Nanobody substitutions against an Alcanivorax GGDEF domain-containing protein

A tyrosine on a helix, with leucines nearby and charged residues around them, marked this nanobody's site on a GGDEF domain-containing protein from Alcanivorax. All structures and binding effects here were computed, and none was measured.

The target sequence, possibly a single domain, was: MSQELQRRRRAIATGLTPYMNEPLLLEAISLWQQTYAERPRFSLQGFVSELCQMFDLGERRHQIHMSLVQAMTLSEQELADDPLAGSEENPAREHPCSQAFEQIMRSLWEGIGARAASQLRLDMAAQLRSNQVGAETRLTMEYWLQAPERPLAPLTLAALRDQLNRTYVLLCERLGPVEADQQLKAAYQNALQTRIDPTALRQLL

The starting nanobody was: QLQLVESGGGLVQAGGSMRLSCAASRNIIIFNLGWHRQAPGKQRELVAKIEGGSIYYADSVKGRFTISRDNTKNTVYLQMNSLKVEDTAVYYCAAKQILLEEYYWGQGTQVTVSS

The predicted pose of the binder on its target:
Amino acid sequence: MSQELQRRRRAIATGLTPYMNEPLLLEAISLWQQTYAERPRFSLQGFVSELCQMFDLGERRHQIHMSLVQAMTLSEQELADDPLAGSEENPAREHPCSQAFEQIMRSLWEGIGARAASQLRLDMAAQLRSNQVGAETRLTMEYWLQAPERPLAPLTLAALRDQLNRTYVLLCERLGPVEADQQLKAAYQNALQTRIDPTALRQLL
Amino acid sequence: QLQLVESGGGLVQAGGSMRLSCAASRNIIIFNLGWHRQAPGKQRELVAKIEGGSIYYADSVKGRFTISRDNTKNTVYLQMNSLKVEDTAVYYCAAKQILLEEYYWGQGTQVTVSS
């Protein structure tokens, strides 16, 4: 994750802390990161509107908006700690490993070509019906596979490793093991050339 | 990290059979797996490996040894038949994640073939 994105997340946390408890704060930050983090700097109005509607904070809309605007101008020393840091101890916080999995999958799909990638995604979706795949993993993966240009929502490290292993089996069935190994290795090497945290990528593997 | 624990070694008469097992601490599907051995005074040598769907055997063991894996038990096996005195060695389980350069090794199990 970029240093600028992390700073913005800390600013969001700082501006929201006076208005919500920690469980609501974590939900709000997840909403911001999934939906608003990639938008222009003035999308705070939309974020505040959705927050107030979802959490019934409409009477405090102006205060929250102003608090967020102010937080965006604070120095690093004035910002709260990143509330999503240390995701290894909280399974819902395996964000860097989920990004690593997402990047390997995107690189793999690009490498094997559009037709094979579409078929592999169908195979990946079909295997989610297994009774060994948990409901949260199934829902998250189904949602993402339908529109994979969207970010993959966080999954646990165990779930990500299981999905990687299942994808490898599917890839072997489609391409044979020699070609599957070559394609997956190329995808991994291409993922290393992105901004993906190499530690997260290694933990996934 | 991956931990590997070998078992099944011991003393056996020439012509006999023995099965080695290697239990892994996690799922081994995306790993290349192998057995190596080191006889007294010799360098460690590859005995058998599984890479994807391909199996390799050293010439000295072809037709006598069989490598296999059980992914549901996270275990790799080496079935050794028609054992010879020259098969006497410490046998090591090895695993390499297909995407990484690192090897993981077991502690080894002694196989002694008596005449």

Numbering runs sequentially along each chain, without an antibody scheme. All substitutions were in the binder, and residues numbered above 160 are the target's.

Initially, Ile30 in CDR1 and Ile98 in CDR3 rested on that tyrosine, Tyr168. Leu99 and Leu100 lay against Tyr188 and Leu205, Asn27 hydrogen-bonded to Asn165, and Glu102 formed a salt bridge with Arg202. Each mutant was built from the best design so far, the incumbent, and compared with it.

Carrying leucine 99 to isoleucine, the binder improved in predicted binding and became the incumbent. The pose shifted: residue 99 kept Leu184, Tyr188 and Leu205 but left Lys185, which Glu101 picked up. Branching nearer the backbone may have suited this hydrophobic patch.

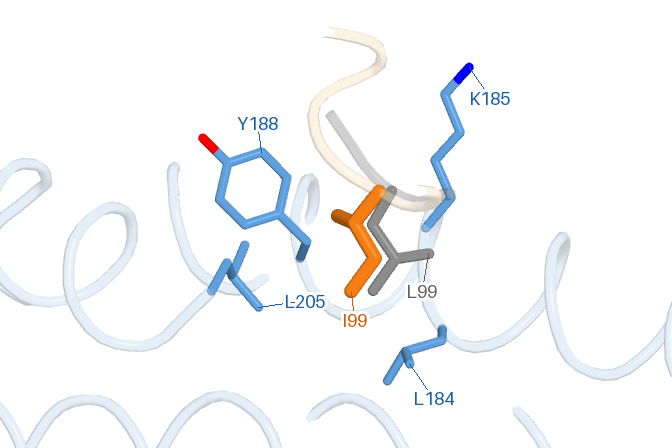
Leucine 99 (gray, overlaid on the new pose) to isoleucine (orange), with target Leu184, Lys185, Tyr188 and Leu205 (blue). Dashes in these pictures mark polar contacts in a single prediction; a bond that most other predictions lack is treated as absent in the text.

In a word, the prediction for isoleucine 30 to leucine was better, and it was kept. Leucine added Leu164 to the Tyr168 contact while Ile99 regained Lys185, suggesting fuller nonpolar packing.

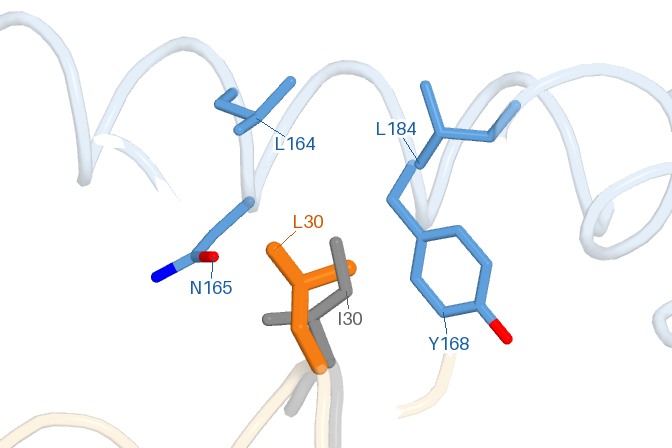
Isoleucine 30 to leucine, near target Leu164 and Tyr168.

Judged against the incumbent, the leucine 30 to tyrosine mutant had a far looser modelled hold and was dropped. Tyrosine kept both contacts, reached Asn165 and Leu184, and hydrogen-bonded to Asn165 and the backbone there. However, Gln97 stopped packing against Leu205, so the ring may have been accommodated at CDR3's expense.

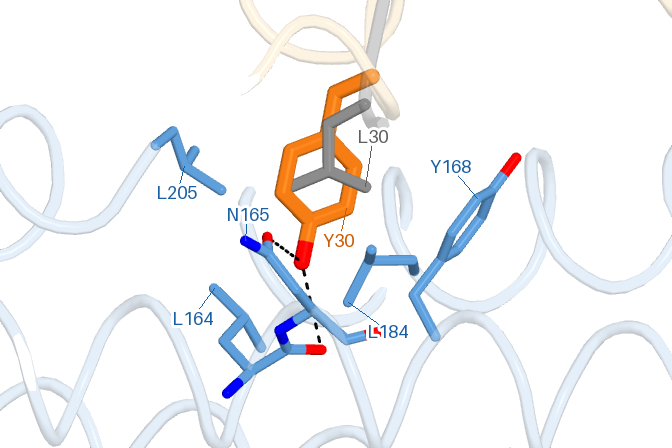
Leucine 30 to tyrosine, among target Leu164, Asn165, Tyr168 and Leu184.

Isoleucine 29 to valine counted as neutral for predicted binding, so Ile29 stayed. The shorter CDR1 side chain retained Asn165 and Tyr168 and lost Val169, apparently a dispensable contact.

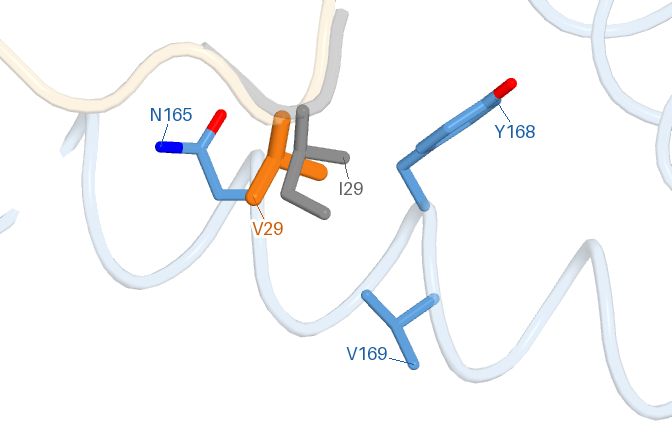
Isoleucine 29 to valine, overlaid beside target Asn165, Tyr168 and Val169.

With arginine 26 to tryptophan, glutamine 97 to glycine and isoleucine 99 to aspartate, predicted binding was severely impaired, and the incumbent stood. No reliable pose emerged. Putting a charge into the hydrophobic patch was a plausible cost, as was losing Gln97, which had hydrogen-bonded to the Leu205 backbone, but the effects were inseparable.

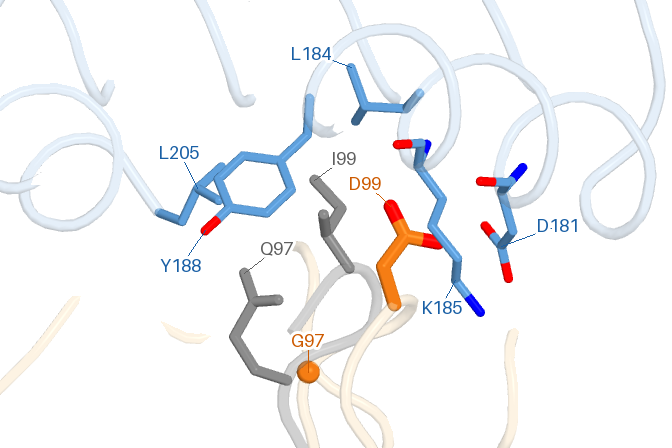
Isoleucine 99 to aspartate and glutamine 97 to glycine, laid onto the earlier pose near target Leu184, Tyr188 and Leu205.

My one-word summary of the prediction for isoleucine 98 to leucine was neutral. Leucine kept Tyr168 and added Asp181, and Leu100 reached Arg202. The extra contacts brought no evident benefit, and Ile98 remained.

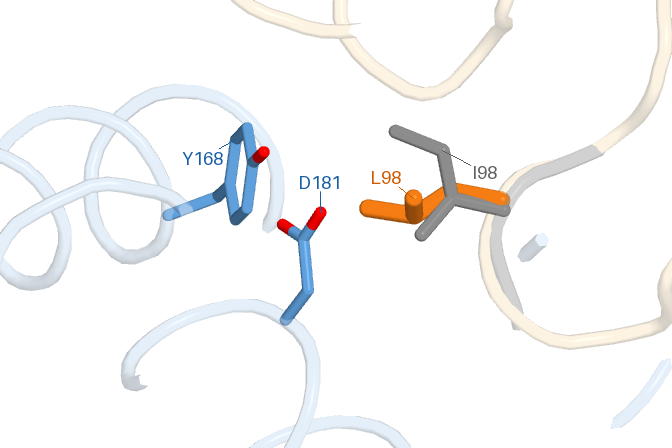
Isoleucine 98 to leucine, overlaid beside target Tyr168 and Asp181.

Next to the incumbent, the leucine 30 to phenylalanine mutant had a looser predicted grip and was set aside. Like tyrosine, it added Asn165 and Leu184 while Gln97 lost its packing against Leu205. Since this happened without a hydroxyl, ring bulk seemed the shared problem.

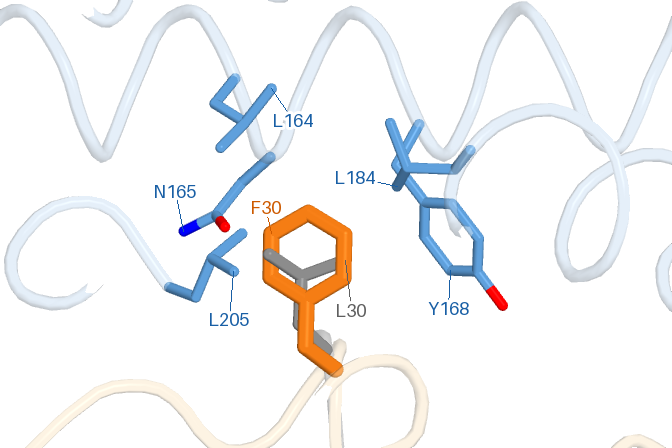
Leucine 30 to phenylalanine, among target Leu164, Asn165, Tyr168 and Leu184.

Arginine 26 to glutamine, leucine 30 to histidine and leucine 100 to phenylalanine amounted to a large predicted downgrade and were discarded. The binder could not be placed with confidence. Another ring at 30 fitted the earlier pattern, though any of the three could have contributed.

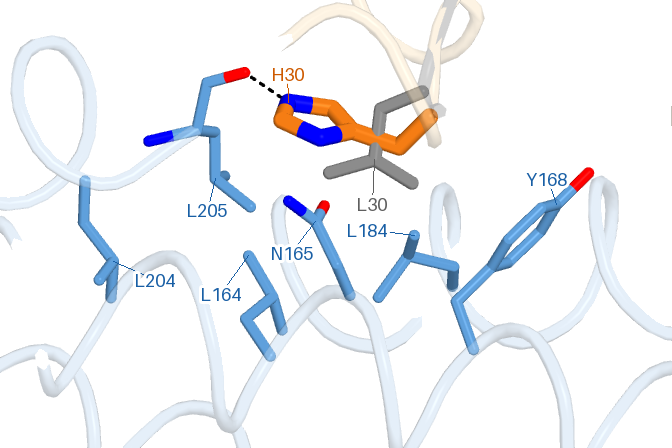
Leucine 30 to histidine, near target Leu164, Tyr168 and Leu184.

Carrying isoleucine 99 to tyrosine, the binder was greatly impaired in computed binding, so Ile99 stayed. Isoleucine had nestled among Leu184, Lys185, Tyr188 and Leu205, whereas tyrosine gave no dependable pose. The space was probably too tight for it.

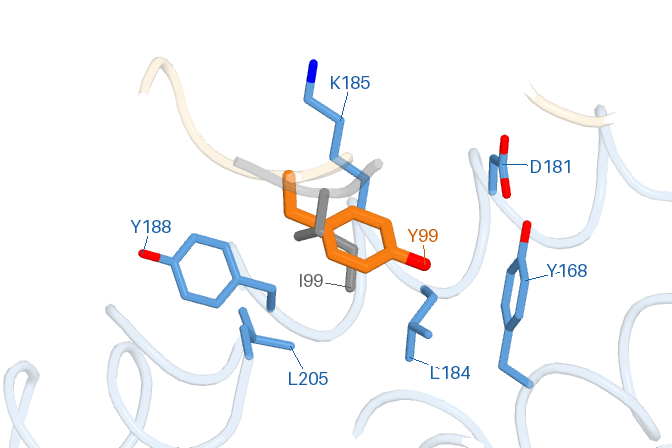
Isoleucine 99 to tyrosine, among target Leu184, Lys185, Tyr188 and Leu205.

For isoleucine 98 to tyrosine, the computed verdict in a word was worse, and it was not kept. Residue 98 traded Tyr168 for packing and a hydrogen bond with Asp181, while Asn27 settled against Asn165. Leucine had reached Asp181 harmlessly while keeping Tyr168, so leaving Tyr168 may have been the cost here.

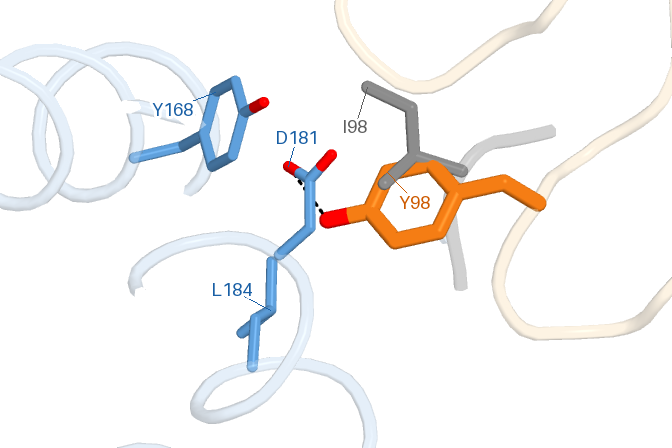
Isoleucine 98 to tyrosine, near target Tyr168 and Asp181.

Compared with the incumbent, the arginine 26 to aspartate mutant had a firmer predicted hold and replaced it. In CDR1, Arg26 had pressed against Arg161, positive beside positive. Aspartate formed a salt bridge instead, presumably turning repulsion into attraction. Leu100 also gained Arg202, while Gln97 lost its packing against Leu205, so that loss alone probably did not explain the aromatic results at 30.

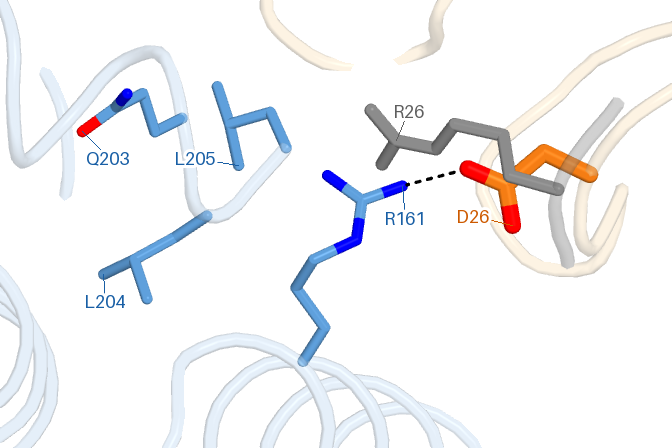
Arginine 26 to aspartate, near target Arg161 and Leu205.

Leucine 30 to isoleucine, glycine 52 to serine and isoleucine 99 to valine were together a predicted upgrade, and all were carried forward. In CDR2, Gly52 had only grazed Pro177, whereas serine met Val178 and hydrogen-bonded to Asp181. Ile30 added Leu184, Val99 gave up Lys185 but kept its hydrophobic partners, and Ile98 left Tyr168. The serine was a tempting explanation, since isoleucine had earlier trailed leucine at 30, but its contribution was not isolated.

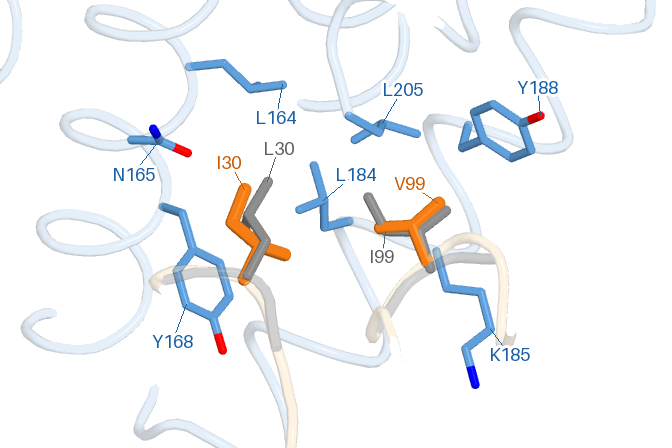
Isoleucine 99 to valine and leucine 30 to isoleucine, with target Leu164, Tyr168, Leu184, Tyr188 and Leu205.

With valine 99 to leucine, expected binding was sharply impaired, and valine stayed. Leucine touched the same residues plus Lys185, but Glu101 lost its salt bridge to that lysine. The longer side chain may have disturbed the neighbouring charge pair.

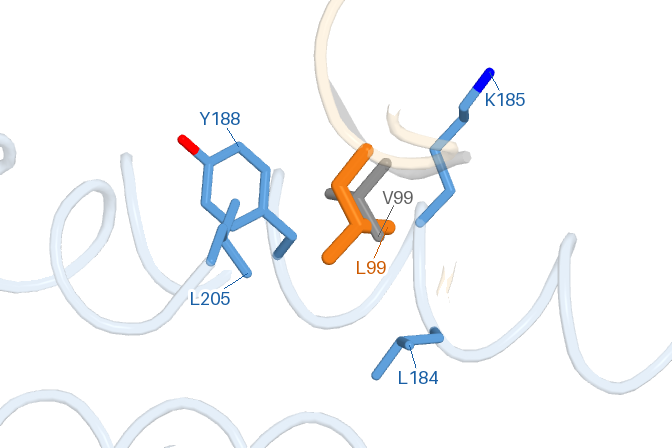
Valine 99 to leucine, among target Leu184, Lys185, Tyr188 and Leu205.

Summed up briefly, valine 99 to phenylalanine was predicted to be far worse, and it was rejected. Valine's fit against Leu184, Tyr188 and Leu205 gave way to an uncertain pose. As with tyrosine, size seemed the obstacle, and hydrophobicity did not make up for it.

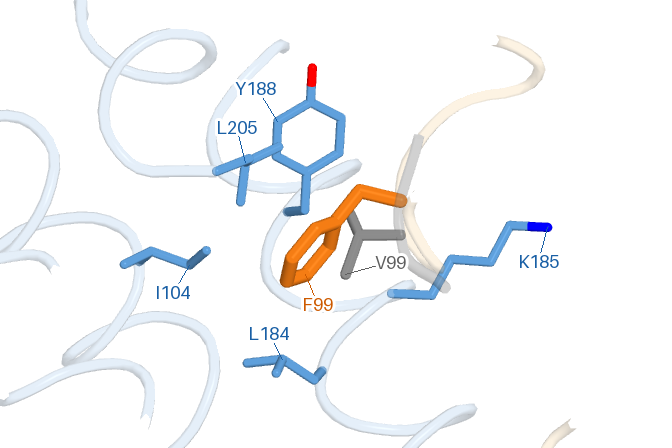
Valine 99 to phenylalanine, near target Leu184, Tyr188 and Leu205.

Against the incumbent, the mutant with aspartate 26 to arginine, isoleucine 29 to valine and leucine 100 to serine had a much looser modelled hold and was dropped. Arg26 hydrogen-bonded to the Leu205 backbone but again faced Arg161's like charge. Val29 moved from Asn165 to Tyr168, Ser100 kept Tyr188 but lost Arg202 and Leu205, and Asn27 lost its hydrogen bond. Renewed packing by Gln97 and Ile98 did not compensate. Valine at 29 had been neutral earlier, so I suspected the other two substitutions.

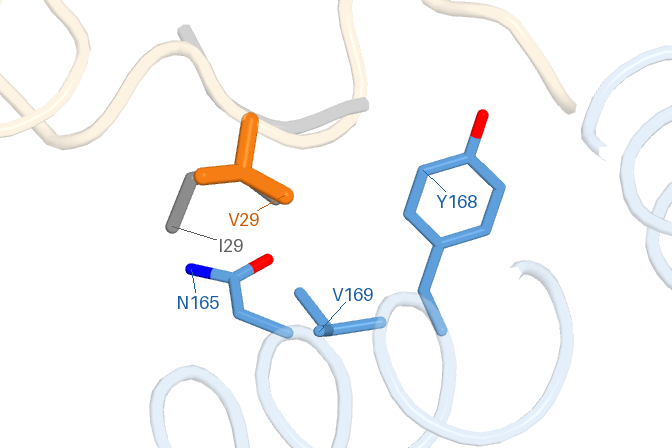
Isoleucine 29 to valine, beside target Asn165, Tyr168 and Val169.

Asparagine 27 to aspartate, serine 52 to methionine and leucine 100 to tyrosine made a steep computed downgrade, leaving the incumbent in place. They altered the hydrogen-bond partners of Asn165 and Asp181 and enlarged a side chain against Tyr188. Without a trustworthy pose, the cause remained open.

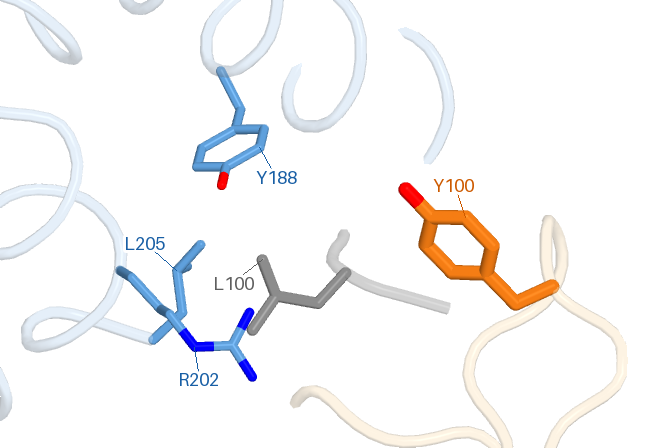
Leucine 100 to tyrosine, laid onto the earlier pose near target Tyr188, Arg202 and Leu205.

Carrying glycine 53 to tryptophan, valine 99 to methionine and glutamate 102 to isoleucine, the binder was heavily impaired in predicted binding and was not retained. It had no convincing pose. Added bulk where Gly53 had skimmed Pro177, a longer chain at 99 and removal of the charge paired with Arg202 were all possible causes.

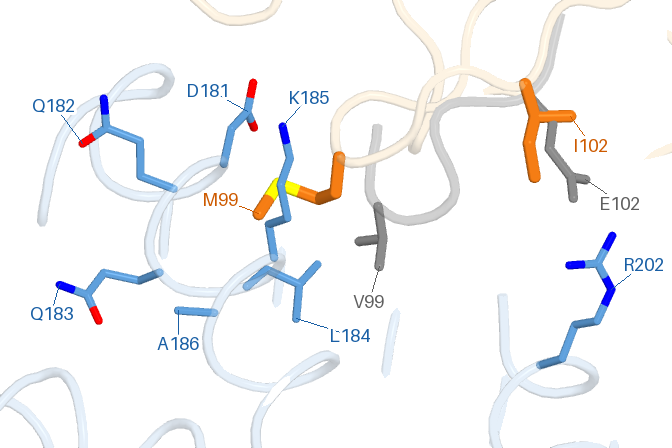
Valine 99 to methionine and glutamate 102 to isoleucine, laid onto the earlier pose near target Leu184, Lys185 and Arg202.

The best design overall differed from the start by arginine 26 to aspartate, glycine 52 to serine and leucine 99 to valine. It was predicted to bind far better, with a confidently modelled interface.

Its sequence was: QLQLVESGGGLVQAGGSMRLSCAASDNIIIFNLGWHRQAPGKQRELVAKIESGSIYYADSVKGRFTISRDNTKNTVYLQMNSLKVEDTAVYYCAAKQIVLEEYYWGQGTQVTVSS

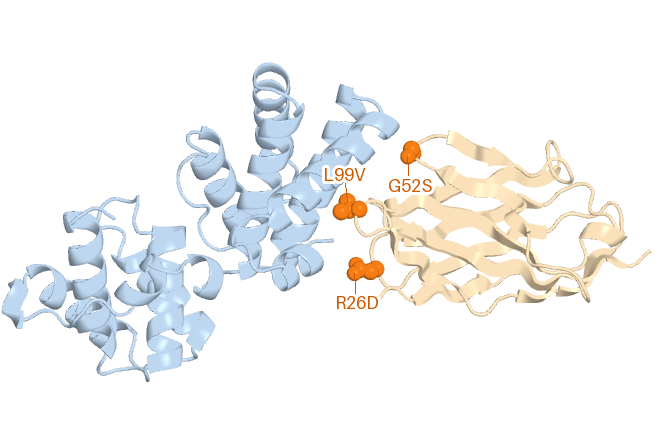
The final complex, with the target pale blue, the binder pale orange and side chains differing from the start as orange spheres.

For this target, the predictions favored compact aliphatic side chains at the centre. Position 99 did best with valine or isoleucine against Leu184, Tyr188 and Leu205, with Leu100 alongside. Position 30 suited leucine or isoleucine against Leu164 and Tyr168, with leucine ahead in the only direct comparison. Valine at 29 and leucine at 98 were tolerated.

Around that core, the predictions favored acids facing the target's positive charges: Asp26 with Arg161, Glu101 with Lys185 and Glu102 with Arg202, though only the first was tested alone. Asn27, Ser52 and Gln97 supplied hydrogen bonds to Asn165, Asp181 and the Leu205 backbone. The things to avoid were arginine at 26, leucine at 99 and aromatic rings at 30, 98 or 99, even where they added contacts.